# Fitting an antibody to a bacterial fibronectin type-III domain

Exposed strands and loops pose a mixed chemical problem: backbone groups need hydrogen-bond partners, nonpolar side chains need cover, and charges need water or a countercharge. The site on this bacterial fibronectin type-III domain-containing protein presented all three. All structures and outcomes here were computed, so every statement about binding is a prediction rather than a measurement.

Target: MHRIPMLLAAVALLALTANGCSDSASTSSAPDEDLTPPTAPVNLSISVKDDQVTVAWRENSELDLAGYRVYRTVNEQDMALADTSDHARFVDTIEQSGLFNLAYRISALDESGNESALSIAVEVTVDTGEPIIASGLDD

Starting antibody Fv: VH: EVQLQQSGAELVRPGASVKLSCKASGYTVTGLNIHWVKQTPVHGLEWIGAINLEILAKVYNQKFKGKATLTADISSTTAYMELRSLTSEDSAVYFCISQRTDSPVDYWGQGTTLTVSS VL: DIVMTQSPSSLAVSAGEKVTLSCKSSQSLYDKKDDENDLAWYQQKPGLSPTLLIYWASTRHSGVPDRFTGSGSGTDFTLTITSVQAEDLAVYYCKQSYDYWTFGGGTKLEIK

Backbone model:
């Protein structure tokens, strides 16, 4: 069992999330082209401390795995690529003050550039403090 | 000592919405996940999704995205599931299940019977 | 999605008999990182909620009688009840938690 000081870590024990992978894609295997994408990441977990959001998931086991892409939706904005990660974990620091509705989806990427389907979303609302109002001192 | 108390049986008409509750008496919200499961004779037990009561993080089974909405009131340690646009396919027993983050152990509420009938 | 297949769908036995219930998953449930199989067994008595019997394939939950034994790994799992008692009348479900939650279709156990 991993260290669990902050109720972090995405293992089956967290069971906060469900998988979301749909695929009817064609497959082919040639020595120079690997068209088989990795499986979509599963068992996303999320924790929040102050202005940091940590997303973790079950690590993919494919031998040719190159990493992950982290997609984020903020409030009413369209989903966008937020970052990549070499590990089954991502820390998102919210620098703006306010109330943010966040959703995260993860894809896996192999060494041939094939990208998996997106995970199902994990959603959280984060309050990083009131927006600064021109009425008083603030840090 | 710790107890999940679910709201009572519901009889509703198609097209309506319903909000089911699950009060987690005797729990602290630290690392507390509340899962929801649907039980029917045809499909057995189906996981709907989960909400963490410490930070209100949530996840849905894709099959139930758009049908179910999970919310909670942290101060009363109560989880809610709203089901919208009800049809006879939504008639079921619905369970809430408590689980601590990273624990394999879970505890089930008594279930709420929902009957959707014209 | 991981599909969980239970067999038999139902059976009836006399009190004192041994029963063996099967649960098979469409993928391995073995978590190399934690060295565990993410498989649980539940008992649902008539009119009641499911209760946890076994987690991590073979660990009895607190208060579960010794006659309940979970075994197996990977894709093949077994719940054994070594001396069935009248109170064991229930439907038994397996659940995988490797990829969120998926339940088997259940096995209904009746006591003759």
């Amino acid at each position: 069992m991993h260290r669990i000081p902050m109720l972090l870590a995405a293992v089956a024990l967290l069971a906060l999330t469900a998988n979301g992978c749909s695929d009817s894609a064609s497959t082919s295997s040639a020595p120079d082209e690997d068209l088989t994408p990795p499986t979509a990441p599963v068992n996303l977990s999320i924790s929040v401390k102050d202005d940091q959001v940590t997303v973790a998931w079950r690590e993919n086991s494919e031998l040719d795995l190159a990493g992950y892409r982290v997609y984020r939706t903020v409030n009413e904005q369209d989903m966008a690529l937020a970052d990549t990660s070499d590990h089954a974990r991502f820390v998102d620091t919210i620098e703006q003050s306010g109330l943010f509705n966040l959703a995260y989806r993860i894809s896996a990427l192999d060494e041939s550039g094939n990208e998996s389907a997106l995970s199902i979303a994990v959603e959280v609302t984060v309050d990083t403090g009131e927006p600064i109002i021109a009425s008083g001192l603030d840090d | 000592e710790v107890q999940l108390q679910q709201s009572g049986a519901e009889l509703v008409r198609p097209g309506a919405s319903v909000k089911l509750s699950c009060k987690a008496s005797g729990y602290t919200v630290t690392g507390l996940n509340i899962h929801w499961v649907k039980q029917t004779p045809v499909h057995g037990l189906e996981w709907i999704g989960a909400i963490n009561l410490e930070i209100l993080a949530k996840v849905y089974n894709q099959k139930f995205k758009g049908k179910a909405t999970l919310t909670a009131d942290i101060s009363s340690t109560t989880a809610y599931m709203e089901l919208r646009s009800l049809t006879s396919e939504d008639s079921a027993v619905y369970f809430c299940i408590s689980q601590r983050t990273d624990s394999p152990v879970d505890y089930w509420g008594q279930g709420t019977t929902l009957t959707v009938s014209s | 999605d991981i599909v969980m297949t239970q067999s038999p769908s139902s059976l009836a036995v006399s009190a004192g008999e041994k029963v063996t219930l099967s649960c098979k998953s469409s993928q391995s449930l073995y978590d190399k990182k934690d060295d565990e199989n993410d498989l649980a067994w539940y008992q649902q008595k008539p009119g009641l909620s499911p209760t946890l019997l076994i987690y991590w394939a073979s660990t009895r939950h607190s208060g579960v009688p010794d006659r309940f034994t979970g075994s197996g790994s990977g894709t093949d799992f077994t719940l054994t009840i070594t001396s069935v008692q009248a109170e064991d009348l229930a439907v038994y479900y397996c659940k995988q938690s490797y990829d969120y939650w998926t339940f088997g279709g259940g096995t209904k156990l009746e006591i003759k």

H: and L: mark the binder's heavy and light chains, each numbered sequentially; unprefixed residues belong to the target. Initially, CDR-H2 lay against the strands bearing I46 and E123, CDR-L3 met V42, N43 and I120, and CDR-L1 formed salt bridges with R58. Each candidate was built on the incumbent, the best design so far.

## 1. H:K58→R and L:D99→A

With these replacements, the binder likely ranked above the starting design. In a shifted pose, the CDR-H2 arginine kept lysine's backbone hydrogen bond to E123 and added a salt bridge. In CDR-L3, alanine still packed against V42, without bringing a charge to that nonpolar neighbour. Either could have helped, and both were carried forward.

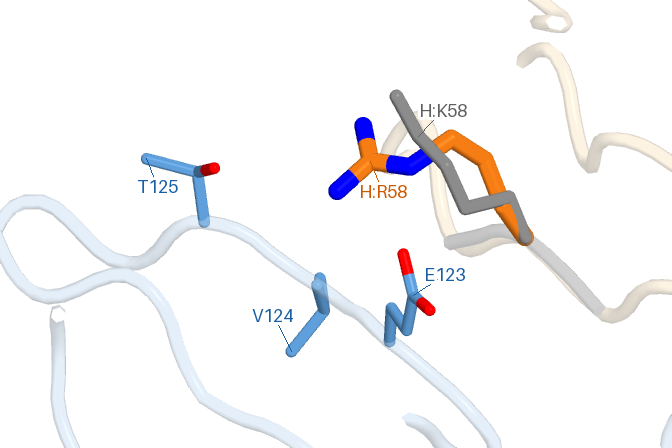
H:K58→R near E123, V124 and T125, with the old side chain gray, the new one orange and target residues blue. Throughout, dashed lines are the polar contacts of just the one model drawn; the text goes by what most predictions agree on, which may be fewer bonds.

## 2. L:A99→F

Our calculations indicated that L:A99→F strongly disfavored complex formation. Alanine had rested against V42, whereas phenylalanine yielded no reliable pose. The ring may have been too bulky, though the uncertain structure could not establish that.

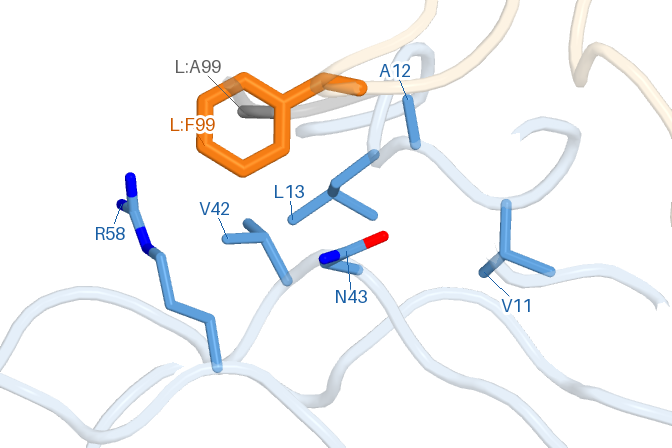
L:A99→F with V42, N43 and R58.

## 3. H:V59→G and H:S103→A

Predicted binding after these replacements was far worse than the incumbent's. Valine had covered I120; glycine only grazed A121, and the pose moved. H:103, in CDR-H3, made no lasting contact either way. Lost nonpolar packing was the likelier cause, but was not tested alone.

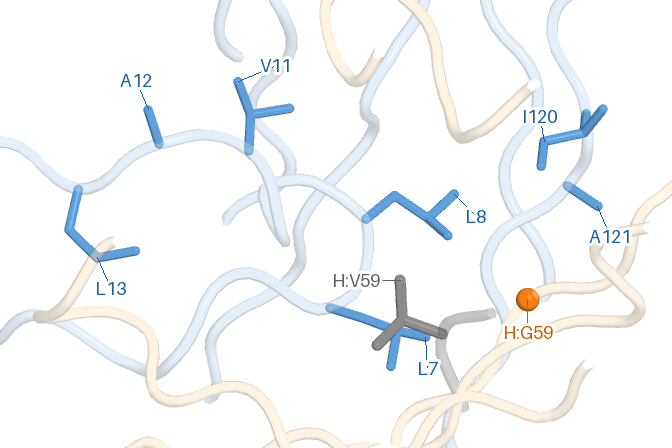
H:V59→G with I120 and A121.

## 4. H:R58→N

H:R58→N was flagged for a large predicted affinity loss. Asparagine preserved the backbone hydrogen bond to E123 but, being short and neutral, gave up the salt bridge. New packing of H:I55 against V48 in the altered pose apparently did not compensate.

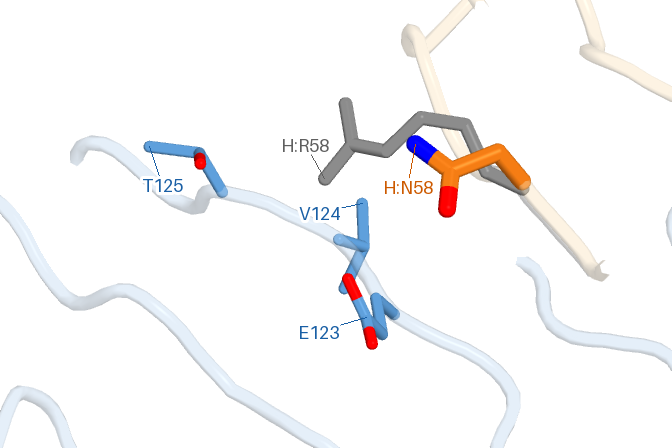
H:R58→N beside E123, V124 and T125.

## 5. L:D31→S and L:Y100→F

Swapping in this pair left a much weaker predicted binder. L:D31 had paired with R58, while L:Y100 had packed against V42, N43 and I120 and hydrogen-bonded to the N43 backbone. A charge and a hydroxyl vanished together, and with no trustworthy pose their effects could not be separated.

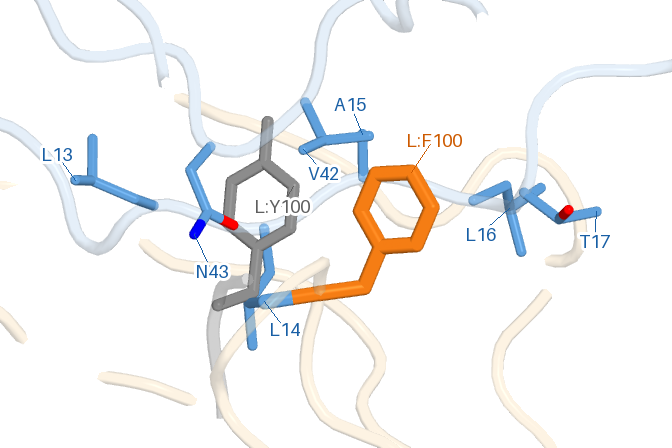
L:Y100→F with V42, N43 and target residues L13 to T17.

## 6. L:A99→T

With L:A99→T, the binder likely ranked far below the incumbent. Threonine still touched V42, but the pose shifted and H:R58 traded its E123 salt bridge for a hydrogen bond to T125. Branching close to the backbone may have been hard to accommodate here.

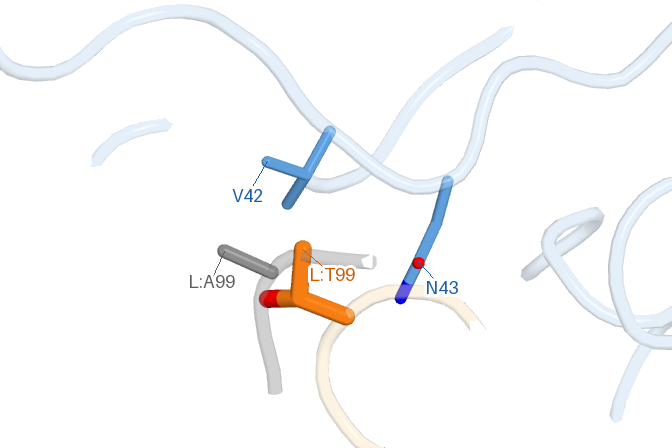
L:A99→T beside V42 and N43.

## 7. L:D34→M

The calculations indicated that L:D34→M was roughly neutral toward complex formation. This CDR-L1 aspartate had only brushed R3, and methionine found no stable partner in the shifted pose. The position seemed peripheral, and the incumbent stayed.

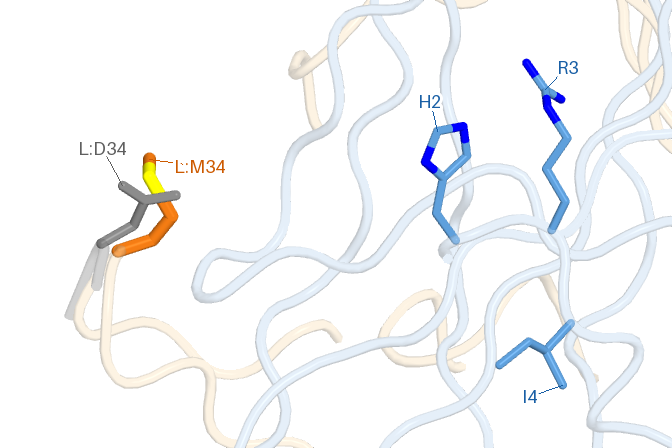
L:D34→M with target residues H2, R3 and I4.

## 8. L:Y100→W

Modelled binding after L:Y100→W was better than the incumbent's. Tryptophan gave up tyrosine's side-chain hydrogen bond to the N43 backbone but kept the one made by its own backbone. As the pose adjusted, it packed against L44 as well as V42, N43 and I120. The broader ring probably covered this largely nonpolar patch more fully, and it was carried forward.

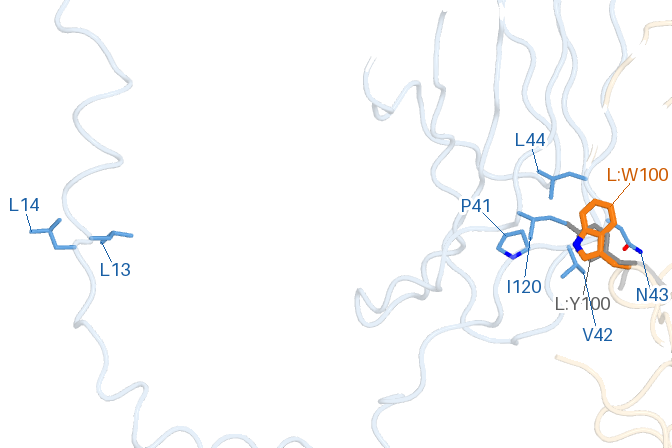
L:Y100→W among V42, N43, L44 and I120.

## 9. L:D31→S and L:W100→S

This pair was flagged for a possible affinity loss in the model. At L:31, the salt bridge to R58 became a hydrogen bond; at L:100, broad packing dwindled to a glancing contact with I120. The pose moved, and L:S97 and L:Y98 lost their backbone hydrogen bonds to N43, although H:V59 reached V122. Either replacement could have contributed.

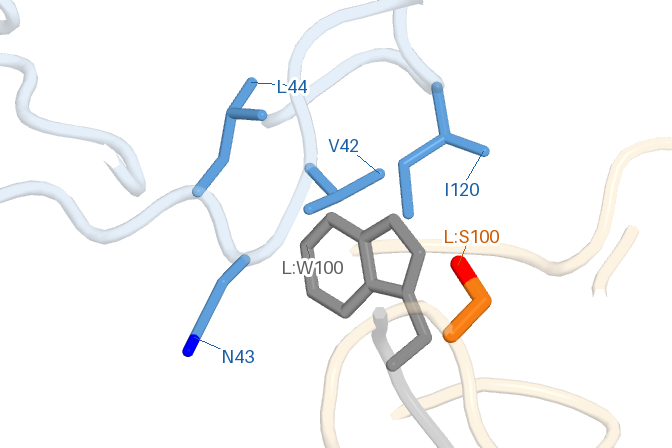
L:W100→S with V42, N43, L44 and I120.

## 10. H:N52→Q and H:L56→G

Swapping in these CDR-H2 replacements gave a stronger predicted binder. Asparagine had lacked a steady partner, but glutamine, one carbon longer, hydrogen-bonded to the I46 backbone. H:56 hardly touched E123 before or after, and H:I55 lost its packing against S47. The new bond was a plausible but unisolated cause, and both replacements entered the incumbent.

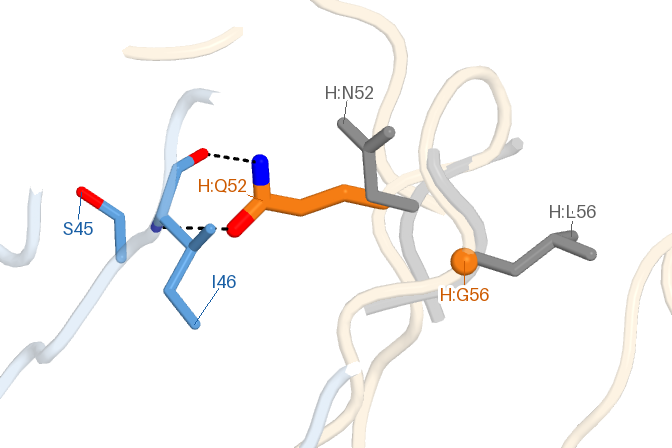
H:N52→Q and H:L56→G near S45 and I46.

## 11. H:Q52→L and H:I55→T

With these replacements, the binder likely ranked below the incumbent. Leucine's side chain could not hydrogen-bond to the I46 backbone and merely skimmed that residue, while threonine packed against V48 instead of I46. Loosening both holds on I46 may explain the decline.

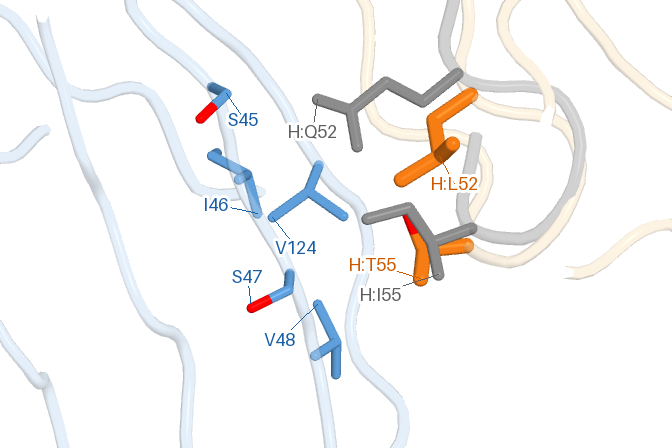
H:Q52→L and H:I55→T with I46, S47 and V48.

## 12. L:A99→Y

Our calculations indicated that L:A99→Y strongly disfavored complex formation. Tyrosine kept the V42 contact and hydrogen-bonded to the backbone of target residue L118, while the heavy chain gained contacts with V122, E123 and T125. However, H:Q52 lost its bond to I46, and L:S97 and L:Y98 lost theirs to N43. Accommodating the ring apparently cost more than the new contacts repaid.

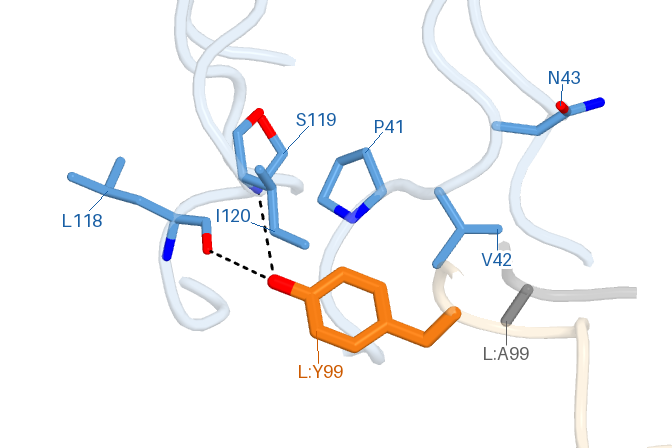
L:A99→Y with V42, N43 and target residue L118.

## 13. H:R58→N

Predicted binding after H:R58→N was worse than the incumbent's. In this background arginine had packed against E123 without a salt bridge, and asparagine retained only the backbone hydrogen bond. Side-chain reach therefore seemed to matter, and perhaps charge too.

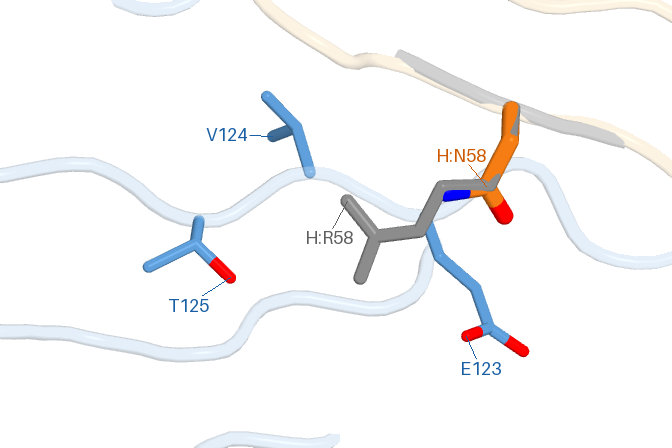
H:R58→N near E123, V124 and T125.

## 14. H:T30→D and L:W100→S

These replacements were flagged for a predicted drop in affinity. H:30, in CDR-H1, had no persistent contact in either form. Serine abandoned tryptophan's patch and hydrogen-bonded to the A9 backbone in a shifted pose. H:Q52 and H:A57 left I46 and L:S97 lost its bond to N43, despite heavy-chain gains at S47, V122 and E123. The missing ring was the likelier cause, though it was not isolated.

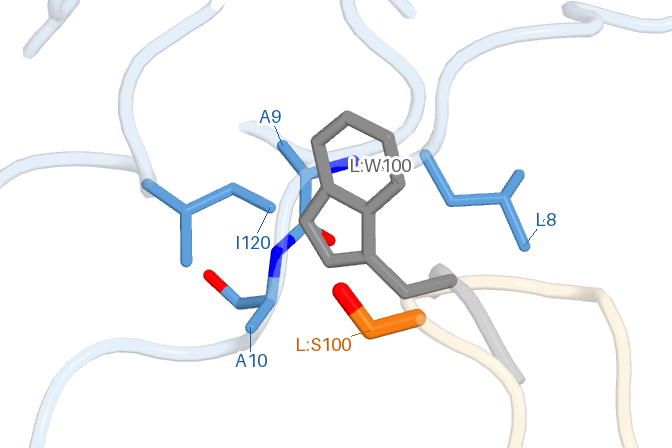
L:W100→S with target residues L8, A9, A10 and I120, the old binder overlaid on the new pose.

## 15. H:R58→G

Swapping in H:R58→G left a far weaker predicted binder. The backbone hydrogen bond to E123 survived, but packing against E123 disappeared, the pose moved, and framework residue H:W47 lost I120. The backbone bond alone appeared insufficient, and glycine's flexibility may have added to the cost.

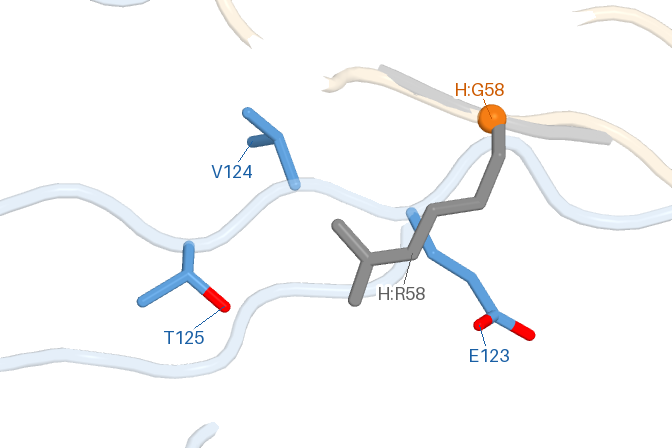
H:R58→G beside E123, V124 and T125.

## The resulting design

Candidate 10 was the best overall, carrying H:N52→Q, H:L56→G, H:K58→R, L:D99→A and L:Y100→W. Its predicted binding was far better than that of the starting design, and its interface was modelled with confidence.

Final sequence: VH: EVQLQQSGAELVRPGASVKLSCKASGYTVTGLNIHWVKQTPVHGLEWIGAIQLEIGARVYNQKFKGKATLTADISSTTAYMELRSLTSEDSAVYFCISQRTDSPVDYWGQGTTLTVSS VL: DIVMTQSPSSLAVSAGEKVTLSCKSSQSLYDKKDDENDLAWYQQKPGLSPTLLIYWASTRHSGVPDRFTGSGSGTDFTLTITSVQAEDLAVYYCKQSYAWWTFGGGTKLEIK

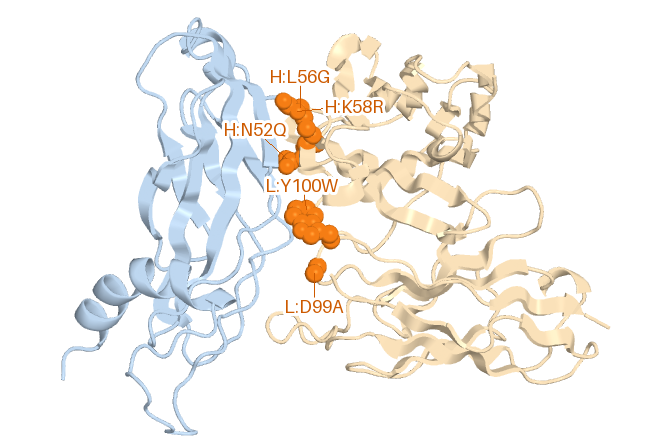
The whole final complex, with the target pale blue, the binder pale orange and side chains differing from the start as orange spheres.

## What this target wanted

The predictions favored a broad aromatic, tryptophan, at L:100 to cover V42, N43, L44 and I120, with a small alanine beside it at L:99. They favored a long, positive side chain at H:58 against E123 and, less certainly, a glutamine at H:52 reaching the I46 backbone.

Nonpolar H:W47, H:I55, H:A57 and H:V59 covered I46, I120 and V124. L:D31 and L:D38 supplied countercharges for R58, as H:K65 did for E123, although none of these residues was tested alone.

The predictions disfavored rings or threonine at L:99, short side chains at H:58, and candidates with serine at L:100 or glycine at H:59. New contacts did not make up for losing the CDR-L3 backbone hydrogen bonds to N43.